The target was the bacterial enzyme 2-amino-4-hydroxy-6-hydroxymethyldihydropteridine pyrophosphokinase.

Target sequence: MPPPVLAYIGLGSNLGDRERTLRASAGVLAALPGVSALRLSSLRETSPWGELCQGQPNYLNAVAEIRTLLEPDALLGELHRIEARFGRTRGVRWAPRTLDLDLLLYGDLVIRTDALEIPHPRLAERRFVLEPLLELAPDLVVPQGDPISLLYSRLADSCR

Starting minibinder sequence: DESEELEEEFEELFEQLENTKDEYEALDIFIDLVLVMQDALDVGDVKKFEKFRRKVIKFLRKREGENPRISYKLRFLE

Computed backbone of the complex, before any changes:
Amino acid sequence: MPPPVLAYIGLGSNLGDRERTLRASAGVLAALPGVSALRLSSLRETSPWGELCQGQPNYLNAVAEIRTLLEPDALLGELHRIEARFGRTRGVRWAPRTLDLDLLLYGDLVIRTDALEIPHPRLAERRFVLEPLLELAPDLVVPQGDPISLLYSRLADSCR
Amino acid sequence: DESEELEEEFEELFEQLENTKDEYEALDIFIDLVLVMQDALDVGDVKKFEKFRRKVIKFLRKREGENPRISYKLRFLE
């Protein structure tokens, strides 16, 4: 039997009780058949403006590390299904509800197809991804790329 | 009125949860229950939110010995 693979999932929510939404979605991820050993990073609020937009909150973000037997396409399909279920309109507010789940890394795989890109193509550009990844796995190296620590250091140096 | 509709939706979903054997179906129903709990908070009915949350937690705790993946749902509900 092949061993489970470590995968990293980006989570984001900007509607309702964002913390409860993120924590519930992590519980759903951990409870998927073929998934185990979920670790969730600390939660962080993200916005380039640093404040709530008129009538809408900023995103709350985290990263989850999971062990999975699901192949990348199957895992991505489950992420989309969970997103769609959480993202349904529920009626009493006209503000949108969202959950974003991004497959960031899947073991040592590099995949570049129309349907799937792993490592996630914007991983190195996103502080809200790199900081949680460093928290969970400080020695992580992007497959065919650089250590997460180096990517974070370059992003922090380019802050202006 | 809105709170009564939420109660009806919750009870239908909870009955579905009680009767399902399929893990993927149970996860879908769990998501729907979380959304109904959020709707209760959105309309300001904290009592109904707590009632729903406790009922789901109680159900899941009874099943935790049968399926260890349920403990992950419990941790994130509360």

Every structure and binding effect described here was computed rather than measured.

Where p.Glu2Asn, p.Glu23Gln, p.Phe30Trp and p.Gln38Lys were made, the binder's predicted affinity fell steeply. In its second helix, Glu23 had rested against target Pro33, Phe30 had covered target Val28, and Gln38 had hydrogen-bonded to target Thr21. Glu2, in the first helix, had no lasting partner. A lysine near the target's arginines may have been repelled, but the mutant could not be placed reliably enough to tell. The starting design remained the template, the sequence on which the next mutant was built.

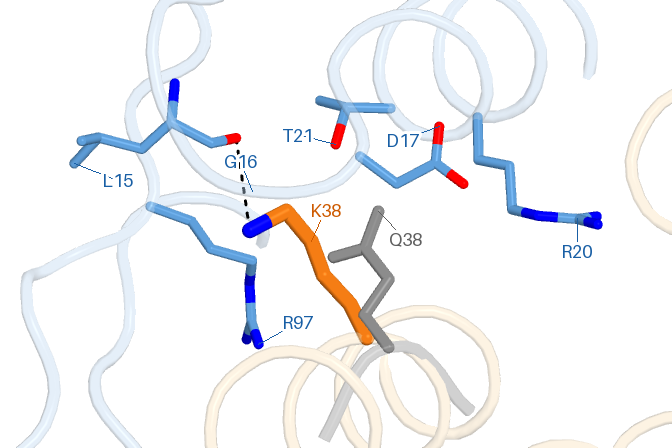
Substitution p.Gln38Lys near target Arg20, Thr21 and Arg97, with the old side chain gray, the new one orange and target residues blue. Each close-up shows one of several predicted models, with close polar atoms joined by dashes; the text goes by what most predictions agree on, which may be fewer bonds.

The next mutant carried p.Glu9Leu, p.Leu27Gln, p.Phe76Leu and p.Leu77Phe; modelled binding was greatly diminished. Binder Leu27, in the second helix, had occupied a nonpolar patch formed by target Val28, Ala31 and Leu32, while Phe76, in the fourth, had lain over target Arg23, Ala26, Gly27 and Leu40. The other two positions had made little or no contact. No dependable complex emerged, possibly because burying a polar amide among hydrocarbons is costly, and the template was kept.

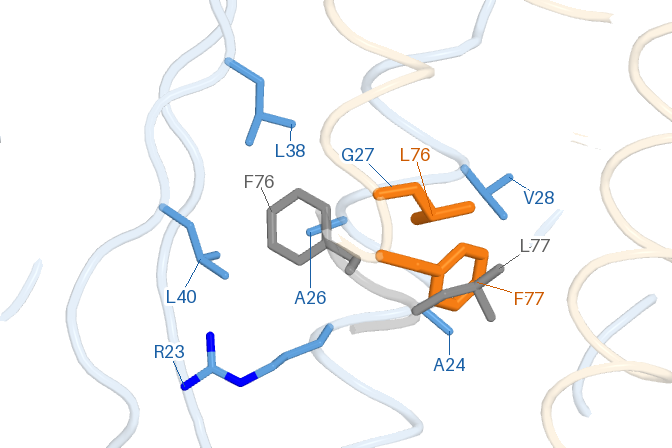
Substitutions p.Phe76Leu and p.Leu77Phe, shown with target Arg23, Ala26, Gly27 and Leu40.

Once the binder acquired p.Leu27Thr and p.Asp39Ala, the complex was expected to be much less stable. Threonine is shorter and more polar than the leucine that had filled the nonpolar patch, and alanine could not replace the salt bridges from Asp39, farther along the second helix, to target Arg90 and Arg97. With the mutant's position uncertain, either loss could have been responsible, and neither substitution was retained.

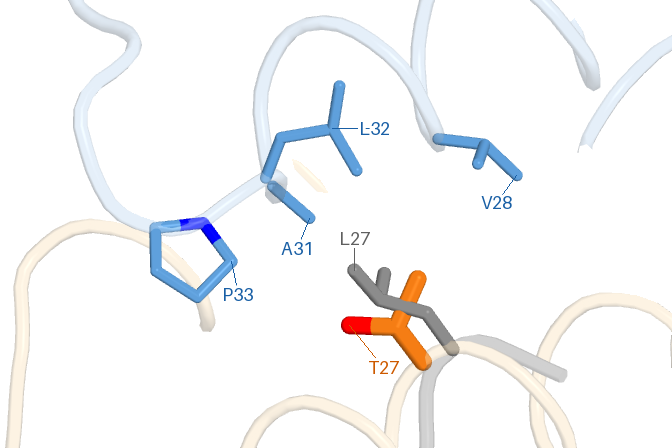
Substitution p.Leu27Thr beside target Val28, Ala31 and Leu32.

Together, p.Lys73Leu and p.Phe76Tyr greatly raised predicted affinity. In the binder's fourth helix, Lys73 had touched only target Ala31, whereas leucine reached Val28 as well. Binder Tyr76 kept the ring's contacts with target Arg23, Ala26 and Gly27 but lost Leu40. Exchanging a charge for a hydrocarbon beside the nonpolar patch plausibly helped, although neither substitution was tested alone. This mutant became the template.

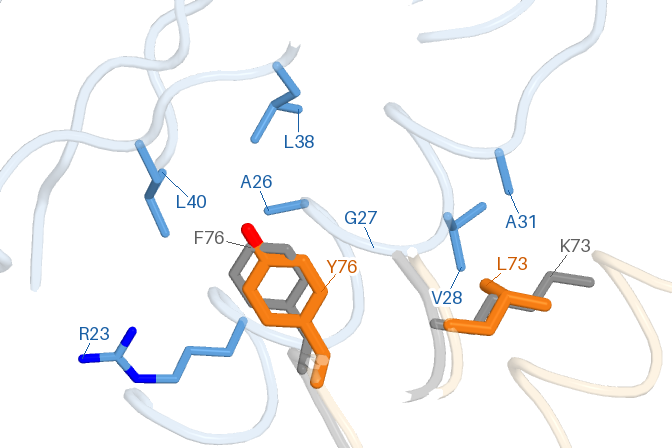
Substitutions p.Phe76Tyr and p.Lys73Leu with target Arg23, Gly27, Val28 and Ala31.

With p.Asp32Ala, p.Asp39Leu, p.Phe49Trp and p.Leu73Phe on the binder, computed binding was far below the template's. Two second-helix acids disappeared: Asp32 had paired with target Arg85 and Arg88, and Asp39 with target Arg90 and Arg97. Bulkier residues also replaced third-helix Phe49, against target Arg20, and the recently added Leu73. Lost charge pairing or crowding could explain the result, but there was no trustworthy structure to distinguish them. The mutant was discarded.

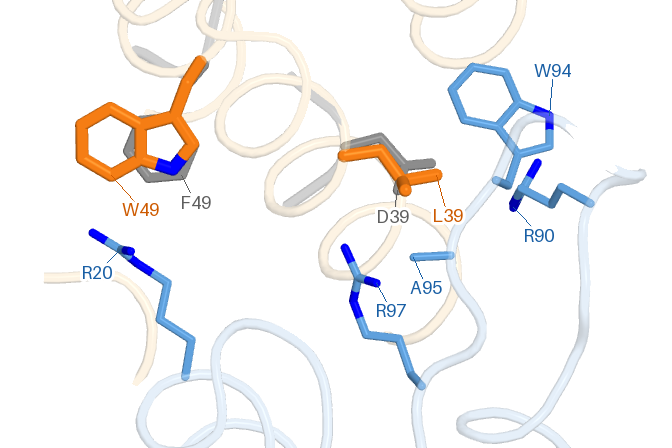
Substitutions p.Asp39Leu and p.Phe49Trp with target Arg20, Arg90, Trp94 and Arg97.

Predicted binding after p.Glu2Asp, p.Leu27Phe and p.Asp32Lys deteriorated sharply. Binder Glu2 had only grazed target Arg93 and Trp94, so the other substitutions were likelier causes. Lysine reversed the charge facing target Arg85 and Arg88, and a rigid phenyl ring may have fitted the nonpolar patch less well than leucine. The mutant's placement was unresolved, and the template stood.

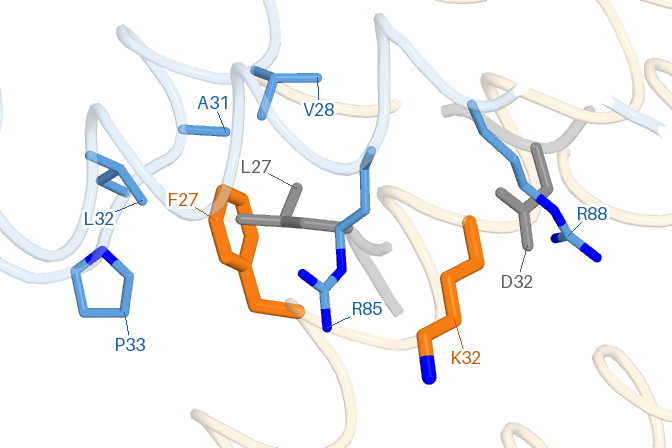
Substitutions p.Leu27Phe and p.Asp32Lys with target Val28, Leu32, Arg85 and Arg88.

Where p.Phe30Ile and p.Leu73Gln were made, modelled affinity dropped a long way. Both original side chains had pressed against target Val28. Binder Ile30 made no persistent contact, and Gln73 reached only target Ala31. Uncovering the valine from two sides probably outweighed a new contact between binder Tyr76 and target Leu38, and the pair was not carried forward.

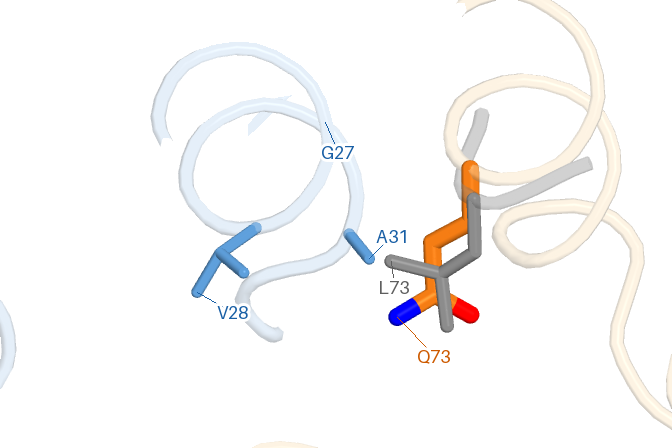
Substitution p.Leu73Gln opposite target Gly27, Val28 and Ala31.

Another mutant combined p.Glu9Gly, p.Glu23Arg, p.Leu35Tyr and p.Tyr76Phe; expected binding was much diminished. Leu35, in the binder's second helix, had nestled among target Phe86, Arg90 and Arg97, where tyrosine may have been too large. Glycine could also have loosened the first helix, while arginine reversed the charge beside target Pro33 and binder position 76 lost its hydroxyl. No convincing complex was available to separate these effects, and the template was unchanged.

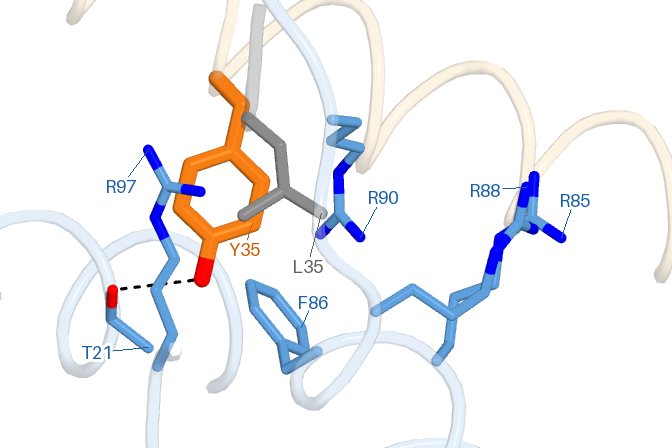
Substitution p.Leu35Tyr among target Phe86, Arg90 and Arg97.

When the binder acquired p.Leu35Ile, p.Gln38Met and p.Val46Glu, the complex was predicted to be more stable. Binder Ile35 held on to target Phe86 and Arg90 but not Arg97. Binder Met38 gave up glutamine's hydrogen bonds to target Thr21 and Arg97 and lay along Arg20 and Arg97, whose hydrocarbon stems can suit a flexible nonpolar chain. Position 46, in the third helix, had no regular partner before or after, while binder Glu9 gained a salt bridge to target Arg90. The credit could not be divided, and all three substitutions entered the template.

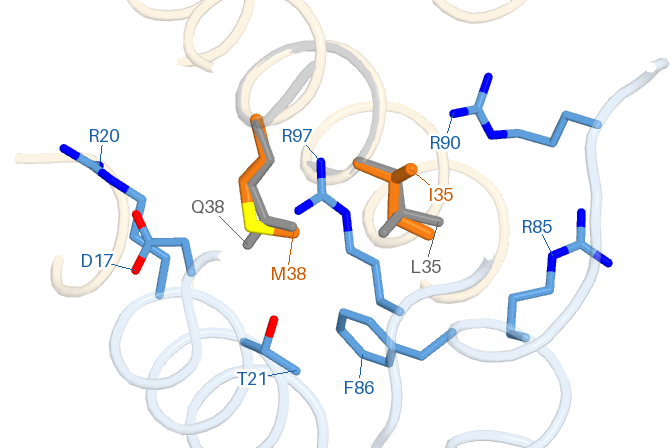
Substitutions p.Leu35Ile and p.Gln38Met with target Arg20, Phe86, Arg90 and Arg97.

With p.Glu9Thr, p.Met38Trp, p.Tyr72Asn and p.Tyr76Met, computed binding was down against the template. Binder Trp38 spread over more of the target, adding Thr21, Ala24 and Phe86. In the fourth helix, Asn72 hydrogen-bonded to the backbone of target Ala30, and Met76 moved onto target Gly27 and Val28. However, the salt bridge from position 9 vanished, and binder Leu27 and Leu73 both left target Val28. These losses may have exceeded the gains, and the mutant was set aside.

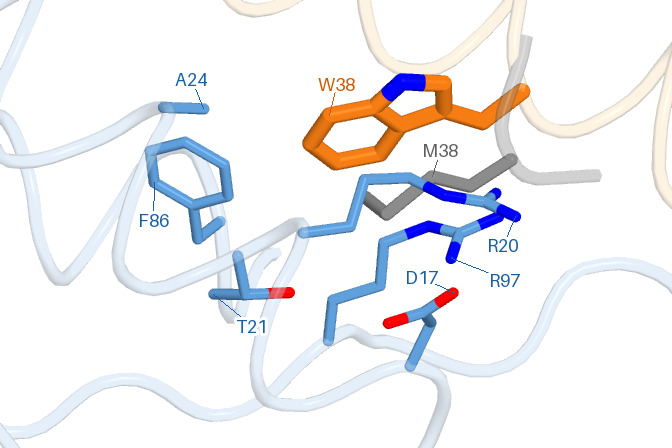
Substitution p.Met38Trp amid target Arg20, Thr21, Ala24, Phe86 and Arg97.

The effect of p.Glu9Asp, p.Phe30Ala, p.Ile35Val and p.Asp42Gly was to lower predicted affinity. Binder Asp9 preserved the bridge to target Arg90, but Ala30 no longer reached target Val28. Binder Val35 stayed on target Phe86 while exchanging Arg90 for Arg85 and Arg88. Late in the second helix, Gly42 traded a salt bridge with target Arg97 for a backbone hydrogen bond to target Ala95. Smaller side chains presumably buried less nonpolar surface, and the template was retained.

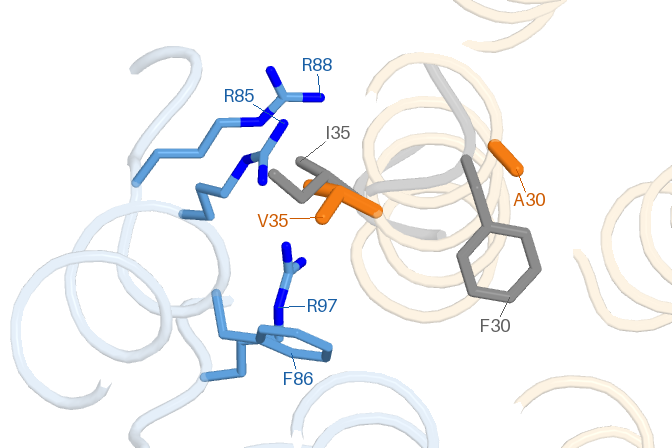
Substitutions p.Ile35Val and p.Phe30Ala with target Arg85, Phe86, Arg88 and Arg97, the old binder superimposed on the new pose.

Modelled binding after p.Glu5Leu, p.Asp42Leu and p.Leu73Tyr deteriorated markedly. The leucines removed two salt bridges, from first-helix Glu5 to target Arg93 and from Asp42 to target Arg97, and offered only glancing contact at position 42 in return. Binder Tyr73, like the earlier glutamine, met target Ala31 but missed Val28, suggesting that leucine's shape suited this site better than extra bulk. None of the three was adopted.

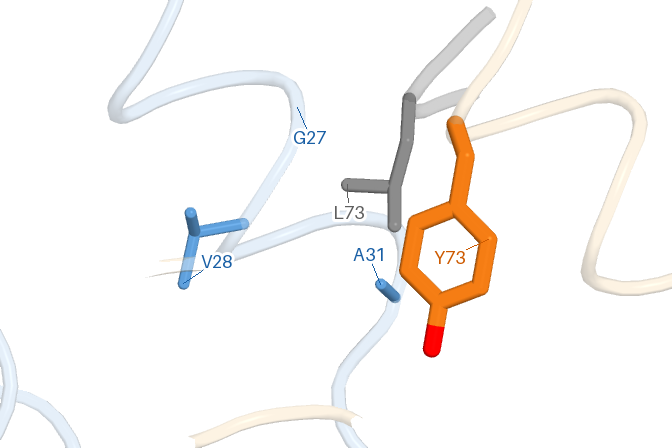
Substitution p.Leu73Tyr beside target Gly27, Val28 and Ala31.

Where p.Glu23Gln and p.Leu41Gly were made, expected affinity declined. Binder Gln23 still leaned on target Pro33, whereas glycine abolished the contact between second-helix Leu41 and target Arg20. That loss, along with glycine's weak tendency to form helices, seemed the likelier explanation. The template stayed in place.

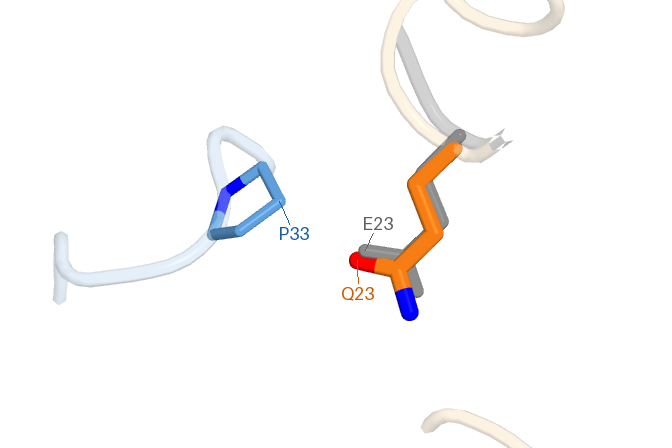
Substitution p.Glu23Gln next to target Pro33.

The following mutant bore p.Glu2Ile, p.Ala26Phe, p.Asp42Ala and p.Arg69Lys; predicted binding was enhanced. Binder Ile2 settled against target Arg93 and Trp94, where glutamate had merely brushed the tryptophan. In the fourth helix, Arg69 had hydrogen-bonded to the backbone of target Ala31; lysine still touched that residue but bonded to the backbone of target Leu32 and Val35. Second-helix Phe26 and Ala42 made no sustained contact, and binder positions 39 and 42 both lost their bridges to target Arg97. Better contact with the two target loops may have more than compensated. This mutant became the template.

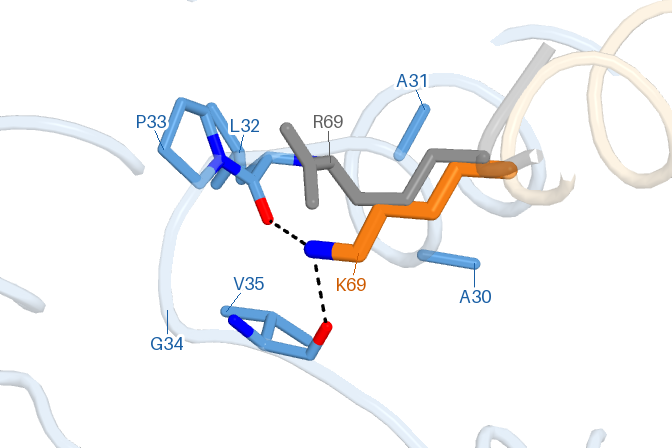
Substitution p.Arg69Lys alongside target Ala31, Leu32 and Val35.

With p.Leu6Tyr, p.Leu27Tyr, p.Ile35Met and p.Lys69Glu, computed binding was sharply down relative to the template. First-helix Tyr6 kept leucine's contact with target Trp94, and Tyr27 extended to target Pro33, but the binder shifted, drawing its Tyr24 off target Leu32 and Glu78. Binder Met35 lost target Arg90 and Arg97, and Glu69 replaced lysine's backbone bonds with one to target Ala37. An oversized ring at position 27 may have contributed to the displacement. The mutant was dropped.

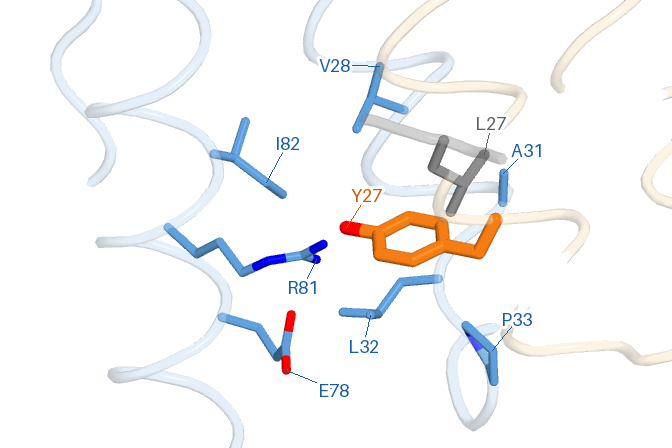
Substitution p.Leu27Tyr with target Val28, Ala31, Leu32, Pro33 and Glu78.

Given p.Glu11Arg and p.Glu23Phe, the complex was expected to be about as stable as before. First-helix position 11 stayed clear of the target, while binder Phe23 added target Ala31 to its contact with Pro33. Binder Glu9 and Asp39 gained bridges to target Arg93, but Ile2 left that arginine and Leu6 left target Trp94. The changes apparently balanced, and the template was not replaced.

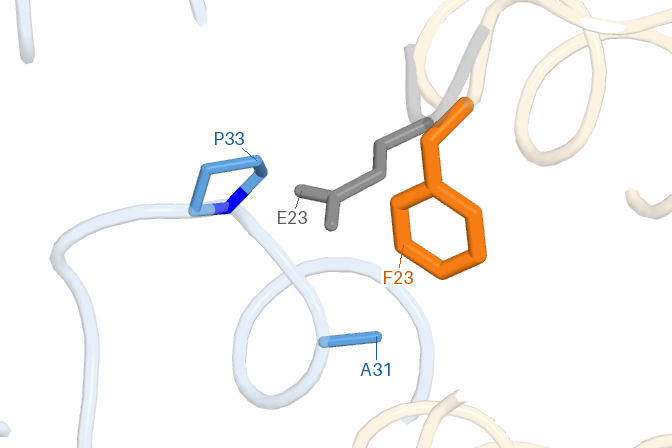
Substitution p.Glu23Phe against target Ala31 and Pro33.

In combination, p.Leu27Met, p.Met38Gln, p.Leu41Glu and p.Lys69Ile greatly lowered predicted affinity. Binder Met38 and Leu41, which had both lain against target Arg20, became polar, and isoleucine could not supply lysine's hydrogen bonds to the target backbone. Methionine kept position 27 nonpolar but altered its shape. Without a reliable arrangement of the two chains, the cause remained open, and the template was kept.

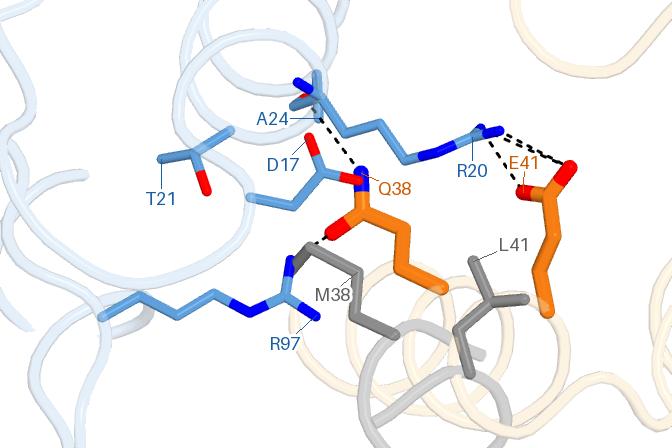
Substitutions p.Met38Gln and p.Leu41Glu near target Asp17, Arg20 and Thr21.

The best design overall therefore carried p.Glu2Ile, p.Ala26Phe, p.Leu35Ile, p.Gln38Met, p.Asp42Ala, p.Val46Glu, p.Arg69Lys, p.Lys73Leu and p.Phe76Tyr. Its interface was modelled with confidence, and its predicted binding far exceeded that of the start.

Final sequence: DISEELEEEFEELFEQLENTKDEYEFLDIFIDLVIVMMDALAVGDEKKFEKFRRKVIKFLRKREGENPKISYLLRYLE

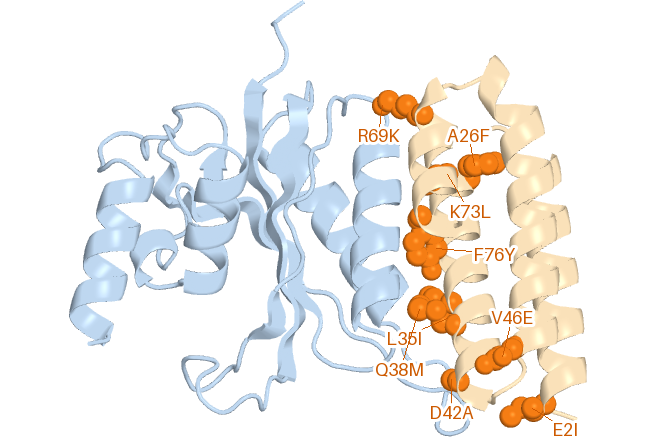
The whole final complex, with the target pale blue, the binder pale orange and side chains that differ from the start as orange spheres.

The predictions favored close nonpolar cover of target Val28, Ala31 and Leu32, supplied by binder Leu27, Phe30 and Leu73 together with the unvaried Tyr24 and Ile31. Binder Ile35 continued that surface onto target Phe86, and Met38, Leu41 and Tyr76 gathered around target Arg20. Around this core, the favored design set acids opposite target arginines: Glu5 with Arg93, Glu9 and Asp39 with Arg90, Asp28 with Arg81, and Asp32 with Arg85 and Arg88. At the edges it placed nonpolar Ile2 and Leu6 on target Trp94, and a hydrogen-bond donor, Lys69, by the target backbone.

Because substitutions always came in groups, the cautions for single positions were inferences. Predicted binding fell steeply in every mutant that replaced binder Leu27, Asp32 or Leu73, and it also fell whenever Phe30 or Leu41 was replaced or glycine entered a helix. The acid at binder position 42, by contrast, could be given up. On the whole, the predictions favored keeping the other acids that faced arginines, and avoiding polar, shorter or bulkier replacements for the side chains around target Val28.